# Mutating a minibinder against a TipAS antibiotic-recognition domain

A tryptophan offers its broad indole ring from one helix of our target, the TipAS antibiotic-recognition domain-containing protein of Pseudoclavibacter chungangensis. Tyrosines, phenylalanines and several arginines share the site, which faces a helical minibinder of 78 residues.

Target sequence: MGSPPRRNWRCSASSIPTNTSTRRDRGGGDSPAWRSSRGRVARYTADDWTRITAEESAIRLAFATAMHDGRPADSDEATADAERARRHIDETYYACDHEFHRRLGDLYVADPRFAAGYEEVAGGLAAYVRDAIHANADRSASDSATA

Starting binder: SIKELLKKLQKALQEFLEADDAATAEKLMEEAQEIFAELLERVEENGADESDDDDEAFVVALMPIFFRKMVKLKEKRR

Here is the predicted structure of the unmutated complex.
């Protein structure tokens, strides 16, 4: 399912997508320099986006559940949710180490457009998520202090 | 250029909301994927040296919201 970015359906010569749905064709090779998140995002199908958005909803629900259960943002539960979120971003969209994840967490609180997506799930969730992200990153940073 | 690409996304979303058929909606979704792919390339280049990094975080934070909305609208348009 889904349509390729160009015309109807295209595929590269080294990758034979023989499905009946239309697909995009990059024409390029498997160059290491640009097979990053850019190449991946451009090739997601509608089914991929359904799975990706379902995982994101599950993550938001996990944070909300931990918060409503009274788990502190630096708890094992909330920081595990933050790591799940970090890995999801890293694997789906863009390389995401702990320091970049902190910046995302800050943005979720600072920008009403991003805060709204969390706040519609539960009041105070954006700040809880930001705090859990920072707590998760803090755990990682203490291990690198012995450079 | 990142701001110009973000304006294109905003327009694509608005057109998606107004689309009357599944084929048009599908084309707009593909267009958005291409624009985001280009945005990721641009922020990756800038994240190494000159940008204050807000653009990287903004682009990465926007994708989940944009595509969640488009998935919901596509399901509705069926």
């Amino acid at each position: 399912m889904g349509s390729p970015p160009r015309r109807n359906w295209r595929c590269s010569a080294s990758s034979i997508p023989t499905n009946t749905s239309t697909r995009r064709d990059r024409g390029g090779g498997d160059s290491p320099a640009w097979r990053s998140s850019r190449g991946r995002v451009a090739r997601y199908t509608a089914d991929d986006w359904t799975r990706i958005t379902a995982e994101e909803s599950a993550i938001r629900l996990a944070f909300a559940t931990a918060m409503h259960d009274g788990r502190p943002a630096d708890s094992d539960e909330a920081t595990a949710d933050a790591e799940r979120a970090r890995r999801h971003i890293d694997e789906t969209y863009y390389a995401c180490d702990h320091e970049f994840h902190r910046r995302l967490g800050d943005l979720y609180v600072a920008d009403p457009r991003f805060a709204a997506g969390y706040e519609e799930v539960a009041g105070g969730l954006a700040a809880y998520v930001r705090d859990a992200i920072h707590a998760n990153a803090d755990r990682s940073a203490s291990d690198s202090a012995t450079a | 250029s990142i701001k110009e690409l973000l304006k294109k996304l905003q327009k694509a979303l608005q057109e998606f909301l107004e689309a009357d058929d599944a084929a048009t909606a599908e084309k707009l979704m593909e267009e958005a994927q291409e624009i985001f792919a280009e945005l990721l390339e641009r922020v990756e280049e800038n994240g190494a040296d000159e940008s204050d990094d807000d653009d990287e975080a903004f682009v990465v934070a926007l994708m989940p919201i944009f595509f969640r909305k488009m998935v919901k609208l596509k399901e509705k348009r069926r």

All structures and binding outcomes here come from computation, and none has been measured. Each candidate is built from, and compared with, the best design so far, called the parent sequence. Mutations are always in the binder.

## Candidate 1

Leu40 to Phe, Met63 to Tyr and Lys74 to Arg come first. On the target, Leu40 contacts Arg38, Val41 and Tyr94, Met63 contacts Val41 and Tyr93, and Lys74 grazes Ala46.

Predicted binding is worse than that of the parent sequence, which stays. Phe40 keeps only Arg38, Tyr63 keeps both partners, and Arg74 lies against target Ala46 and Trp49. The binder shifts and its Gln33 loses hydrogen bonds to the target backbone, a possible cause.

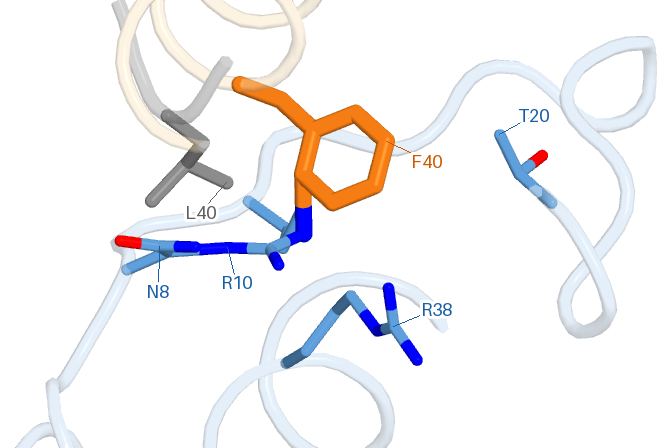
Leu40 to Phe near target Arg38, with the old binder overlaid on the new pose, the old side chain gray, the new orange and target residues blue. In every panel, a dashed line is a polar contact in that particular model; the discussion ignores those that don't recur across predictions.

## Candidate 2

The mutations are Leu13 to Tyr, Asp53 to Glu and Pro64 to Met. Leu13 has no steady partner, Asp53 makes a backbone hydrogen bond with target Arg103, and Pro64 rests on target Glu56 and Tyr93.

The binder is predicted to hold on more tightly, and this becomes the parent sequence. Glu53 forms a salt bridge with Arg103, Met64 additionally reaches target Ile89, and Tyr13 stays unengaged. Longer reach may help, as may removing a proline from a helix, but the contributions cannot be separated.

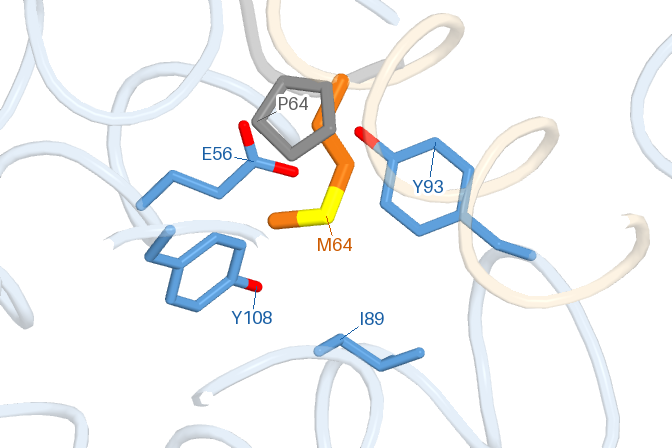
Pro64 to Met among target Glu56, Ile89 and Tyr93.

## Candidate 3

Next are Glu44 to Met, Phe58 to Val and Ala61 to Met. Glu44 hydrogen-bonds to target Tyr94, Phe58 covers target Leu107, Arg113 and Phe114, and Ala61 meets that same Phe114.

Basically, these mutations push predicted binding downward. Met44 trades the hydrogen bond for packing, and Val58 only brushes Leu107. Met61 adds target Leu104, Leu107 and Tyr108, but this apparently cannot offset the losses.

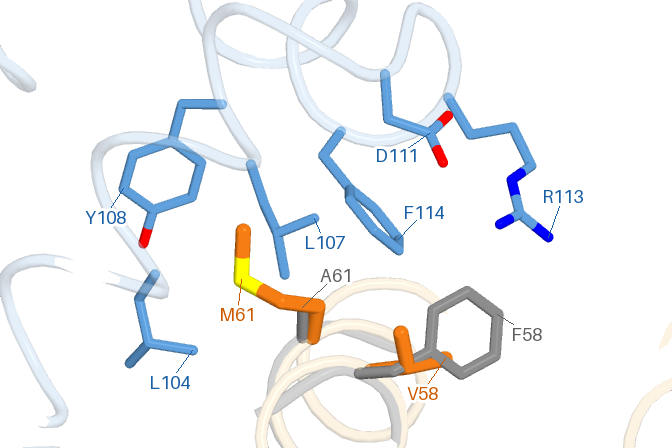
Ala61 to Met and Phe58 to Val beside target Leu104, Leu107 and Phe114.

## Candidate 4

This candidate combines Gln10 to Asp, Leu17 to Phe, Gln33 to Phe and Glu56 to Thr. Gln10 skims target Arg113, and Leu17 has no lasting contact. Gln33 hydrogen-bonds to target Trp49 and the Ala42 backbone, and binder Glu56 to target Tyr94.

For this binder, the set hinders predicted binding. Phe33 lies against target Arg38 and Val41, and Thr56 still touches target Tyr94 and Phe100. Neither keeps its hydrogen bonds, which may explain the decline.

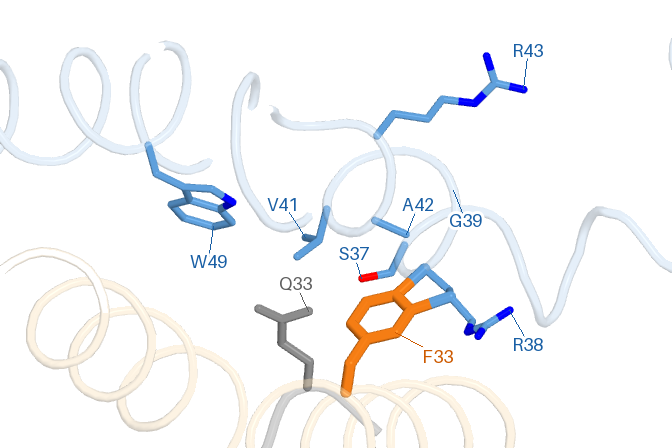
Gln33 to Phe near target Arg38, Val41, Ala42 and Trp49.

## Candidate 5

Phe67 to Arg replaces a ring that rests on target Trp49.

Predicted binding is far worse than the parent's, and no reliable pose emerges. In this sequence, a flexible, charged side chain seems a poor substitute for the ring.

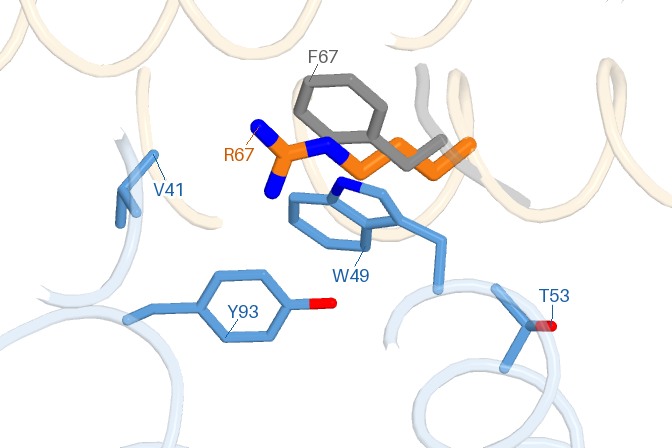
Phe67 to Arg near target Val41, Trp49 and Tyr93.

## Candidate 6

Here we have Asp21 to Asn, Glu56 to Gln, Ala61 to Glu and Lys76 to Leu. Binder Glu56 hydrogen-bonds to target Tyr94, Ala61 touches target Phe114, and the other two lack steady contacts.

The modelled grip is looser than the parent's. Gln56 loses the hydrogen bond. Glu61 gains one to target Tyr108, but sits among target Leu104, Leu107 and Phe114, where burying a charge is probably costly.

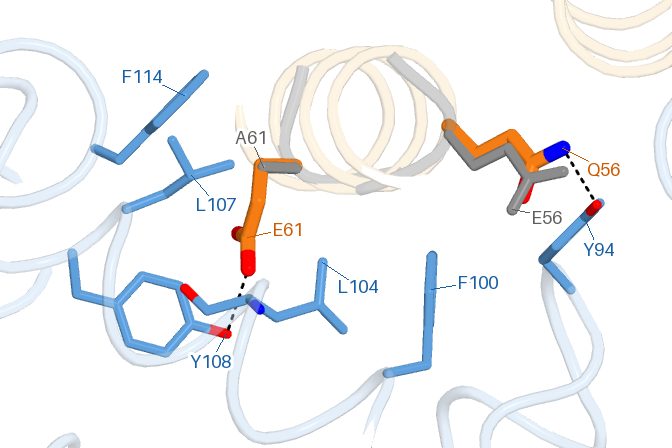
Ala61 to Glu and Glu56 to Gln with target Tyr94, Leu104, Tyr108 and Phe114.

## Candidate 7

Phe67 to Gly removes the side chain lying against target Trp49.

In essence, this pushes computed binding downward. Gly67 scarcely reaches target Trp49 and Thr53, and the binder repositions. Lost packing and glycine's weak helix preference are both plausible causes.

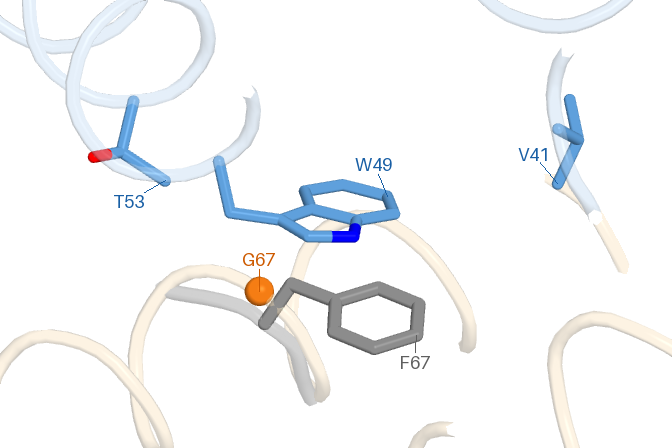
Phe67 to Gly beside target Val41, Trp49 and Thr53.

## Candidate 8

The mutations are Gln33 to Trp, Ala61 to Met, Phe67 to Tyr and Arg68 to Asn. Gln33 hydrogen-bonds to target Ala42 and Trp49, Ala61 touches target Phe114, Phe67 rests on Trp49, and Arg68 sits near the like-charged target Arg60.

Together they greatly hinder predicted binding. Trp33 turns to target Trp34 and Arg38, Met61 and Tyr67 gain neighbors, and Asn68 hydrogen-bonds to target Glu56. However, binder Ala57 and Val60 lose target Leu104, so the added bulk may displace the helix.

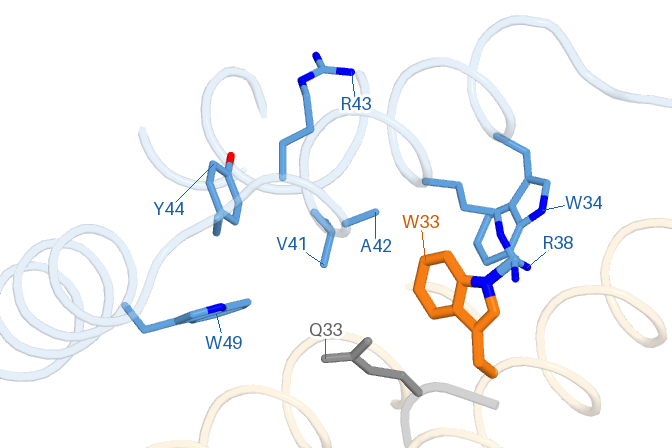
Gln33 to Trp near target Trp34, Arg38 and Trp49.

## Candidate 9

Now come Leu17 to Met, Gln33 to Leu, Glu75 to Lys and Lys76 to Ala. Only Gln33 steadily engages the target, at Ala42 and Trp49.

Predicted binding falls below the parent's. Leu33 contacts target Val41 and Trp49, but its side chain cannot hydrogen-bond. That is the likeliest cause, though the other mutations could matter.

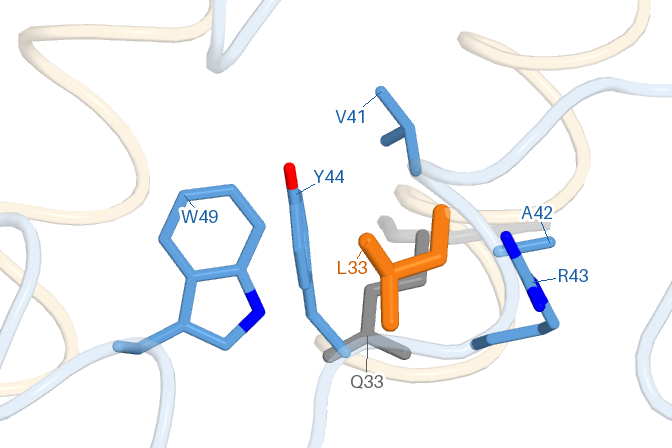
Gln33 to Leu beside target Val41, Ala42 and Trp49.

## Candidate 10

Met29 to Ile accompanies Glu75 to Gln, Lys76 to Asn and Arg77 to Tyr. Met29 touches target Trp49, while the others have no regular partner.

The binder is expected to hold on about as tightly as the parent sequence, which is retained. Ile29 only grazes Trp49, and binder Glu53 loses its salt bridge. Neither interaction seems essential here.

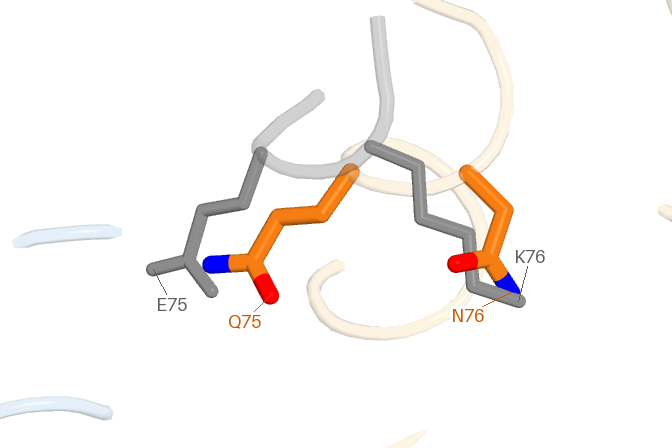
Lys76 to Asn and Glu75 to Gln, with the old binder overlaid on the new pose and no target residue close enough to draw.

## Candidate 11

This set is Phe67 to Val, Arg68 to Pro, Lys74 to Arg and Lys76 to Leu. Phe67 rests on target Trp49, Arg68 is near target Arg60, Lys74 brushes target Ala46 and Thr50, and Lys76 is free.

Basically, predicted binding drops sharply. Val67 keeps Trp49, Pro68 meets target Thr53, and Arg74 hydrogen-bonds to the Ala46 backbone. These contacts explain little, but proline beside a branched valine may distort the helix.

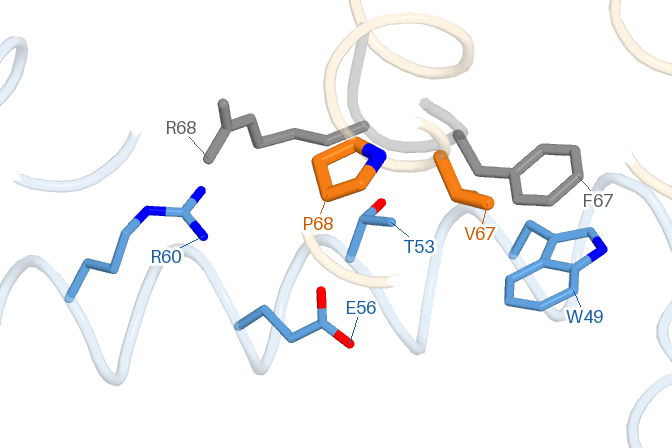
Arg68 to Pro and Phe67 to Val near target Trp49, Thr53 and Arg60, with the old binder overlaid on the new pose.

## Candidate 12

The mutations are Leu40 to Phe, Glu44 to Leu and Met64 to Tyr. Leu40 and Glu44 both engage target Tyr94, and Met64 fits against target Glu56, Ile89 and Tyr93.

The combination severely hinders predicted binding, leaving no trustworthy pose. A rigid tyrosine may not fit where methionine bends, and Leu44 cannot keep the side-chain hydrogen bond, but neither idea is tested alone.

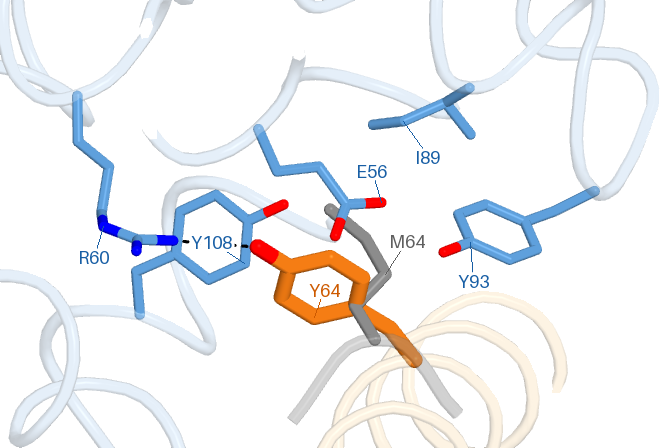
Met64 to Tyr among target Glu56, Ile89 and Tyr93.

## Candidate 13

Phe67 to Leu puts an aliphatic side chain in place of the ring on target Trp49.

Computed binding is worse than the parent's. Leu67 still touches Trp49, but the pose moves and binder Val71 loses target Thr50. Hydrophobicity alone seems insufficient here, and a long or flat side chain may suit the indole better.

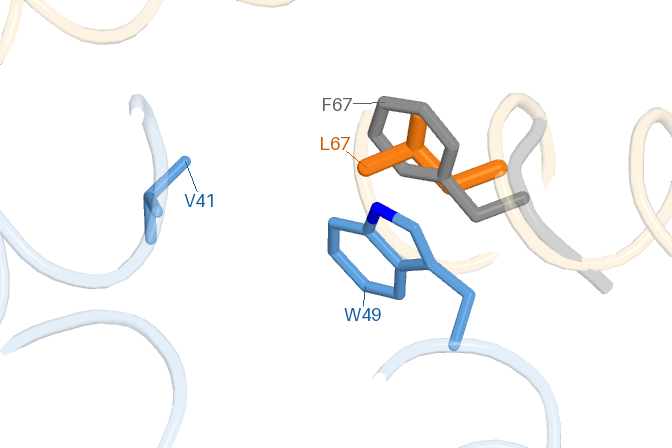
Phe67 to Leu beside target Val41 and Trp49.

## Candidate 14

Gln33 to Tyr joins Val43 to Met and Val71 to Ser. Gln33 hydrogen-bonds to target Ala42 and Trp49, Val43 has no stable contact, and Val71 sits against target Trp49, Thr50 and Thr53.

The binder is predicted to hold on more loosely. Tyr33 hydrogen-bonds to the target backbone but only packs against Trp49, and Met43 reaches target Tyr94. Ser71 merely skims Thr53, and that lost packing may outweigh the gains.

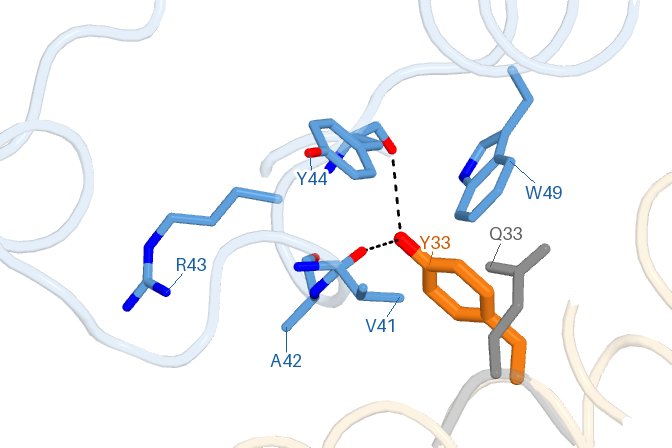
Gln33 to Tyr near target Val41, Ala42 and Trp49, with the old binder overlaid on the new pose.

## Candidate 15

Leu40 to Phe, on its own, enlarges a side chain touching target Tyr94.

This pushes predicted binding upward, giving a new parent sequence. Phe40 keeps Tyr94, and binder Glu44 now also packs against it. Contact between two aromatic rings is a plausible benefit. Candidates 1 and 12 carry the same mutation, so their declines probably reflect the accompanying changes.

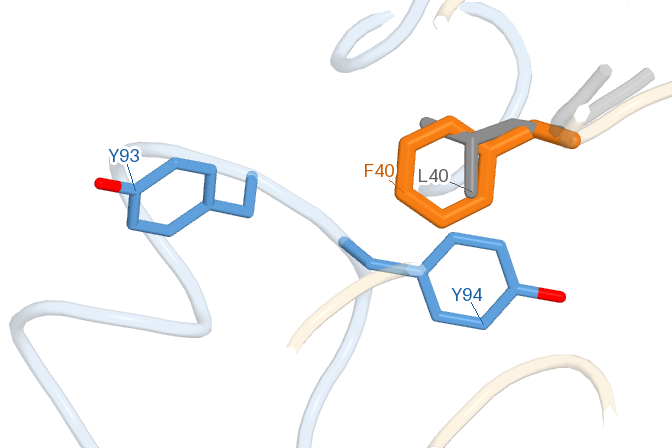
Leu40 to Phe beside target Tyr93 and Tyr94, with the old binder overlaid on the new pose.

## Candidate 16

The mutations are Ala22 to Leu, Glu50 to Pro, Met63 to Tyr and Phe67 to Arg. Ala22 and Glu50 lack steady partners, Met63 contacts target Val41, Trp49 and Tyr93, and Phe67 rests on Trp49.

For this binder, the set helps predicted binding, and all four are kept. Tyr63 and Arg67 retain those partners, Pro50 brushes target Arg103, and binder Phe36 gains target Val41, Tyr93 and Tyr94. Unlike in candidate 5, Arg67 has Tyr63 one turn away, which may supply the aromatic packing while arginine lies against the indole. No candidate isolates this pairing.

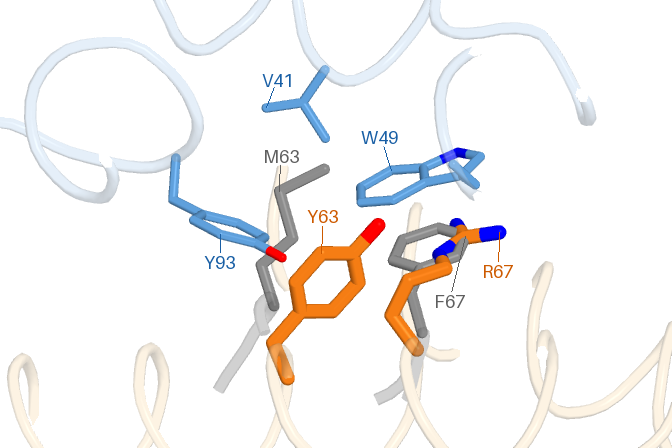
Met63 to Tyr and Phe67 to Arg among target Val41, Trp49 and Tyr93.

## What the target asks of a binder

The best design accumulates the mutations of candidates 2, 15 and 16, and its predicted binding is far better than at the start.

Final binder: SIKELLKKLQKAYQEFLEADDLATAEKLMEEAQEIFAELFERVEENGADPSDEDDEAFVVALYMIFRRKMVKLKEKRR

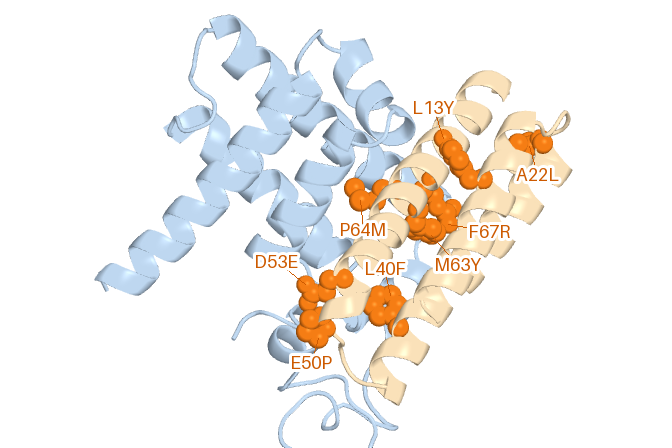
The final complex, with the target pale blue, the binder pale orange and side chains that differ from the start as orange spheres.

The predictions favor an aromatic and hydrophobic center. Binder Phe36, Phe40, Tyr63 and a flexible Met64 together cover target Val41, Ile89, Tyr93 and Tyr94, while Phe58 and a small Ala61 face target Phe114. Target Trp49 suits Val71 together with Phe67, or with Arg67 in the final context that includes Tyr63.

Acidic side chains are favored around this center. Binder Glu56 hydrogen-bonds to target Tyr94, and binder Glu53 and Asp54 pair with target Arg103.

The predictions argue against shrinking position 67. With less certainty, since the mutations come in groups, they also discourage shrinking 58 or 71, enlarging 61, replacing binder Glu56, and placing tyrosine at 64 or proline at 68. Every candidate replacing Gln33 also ranks lower, although it makes no steady contact in the final pose.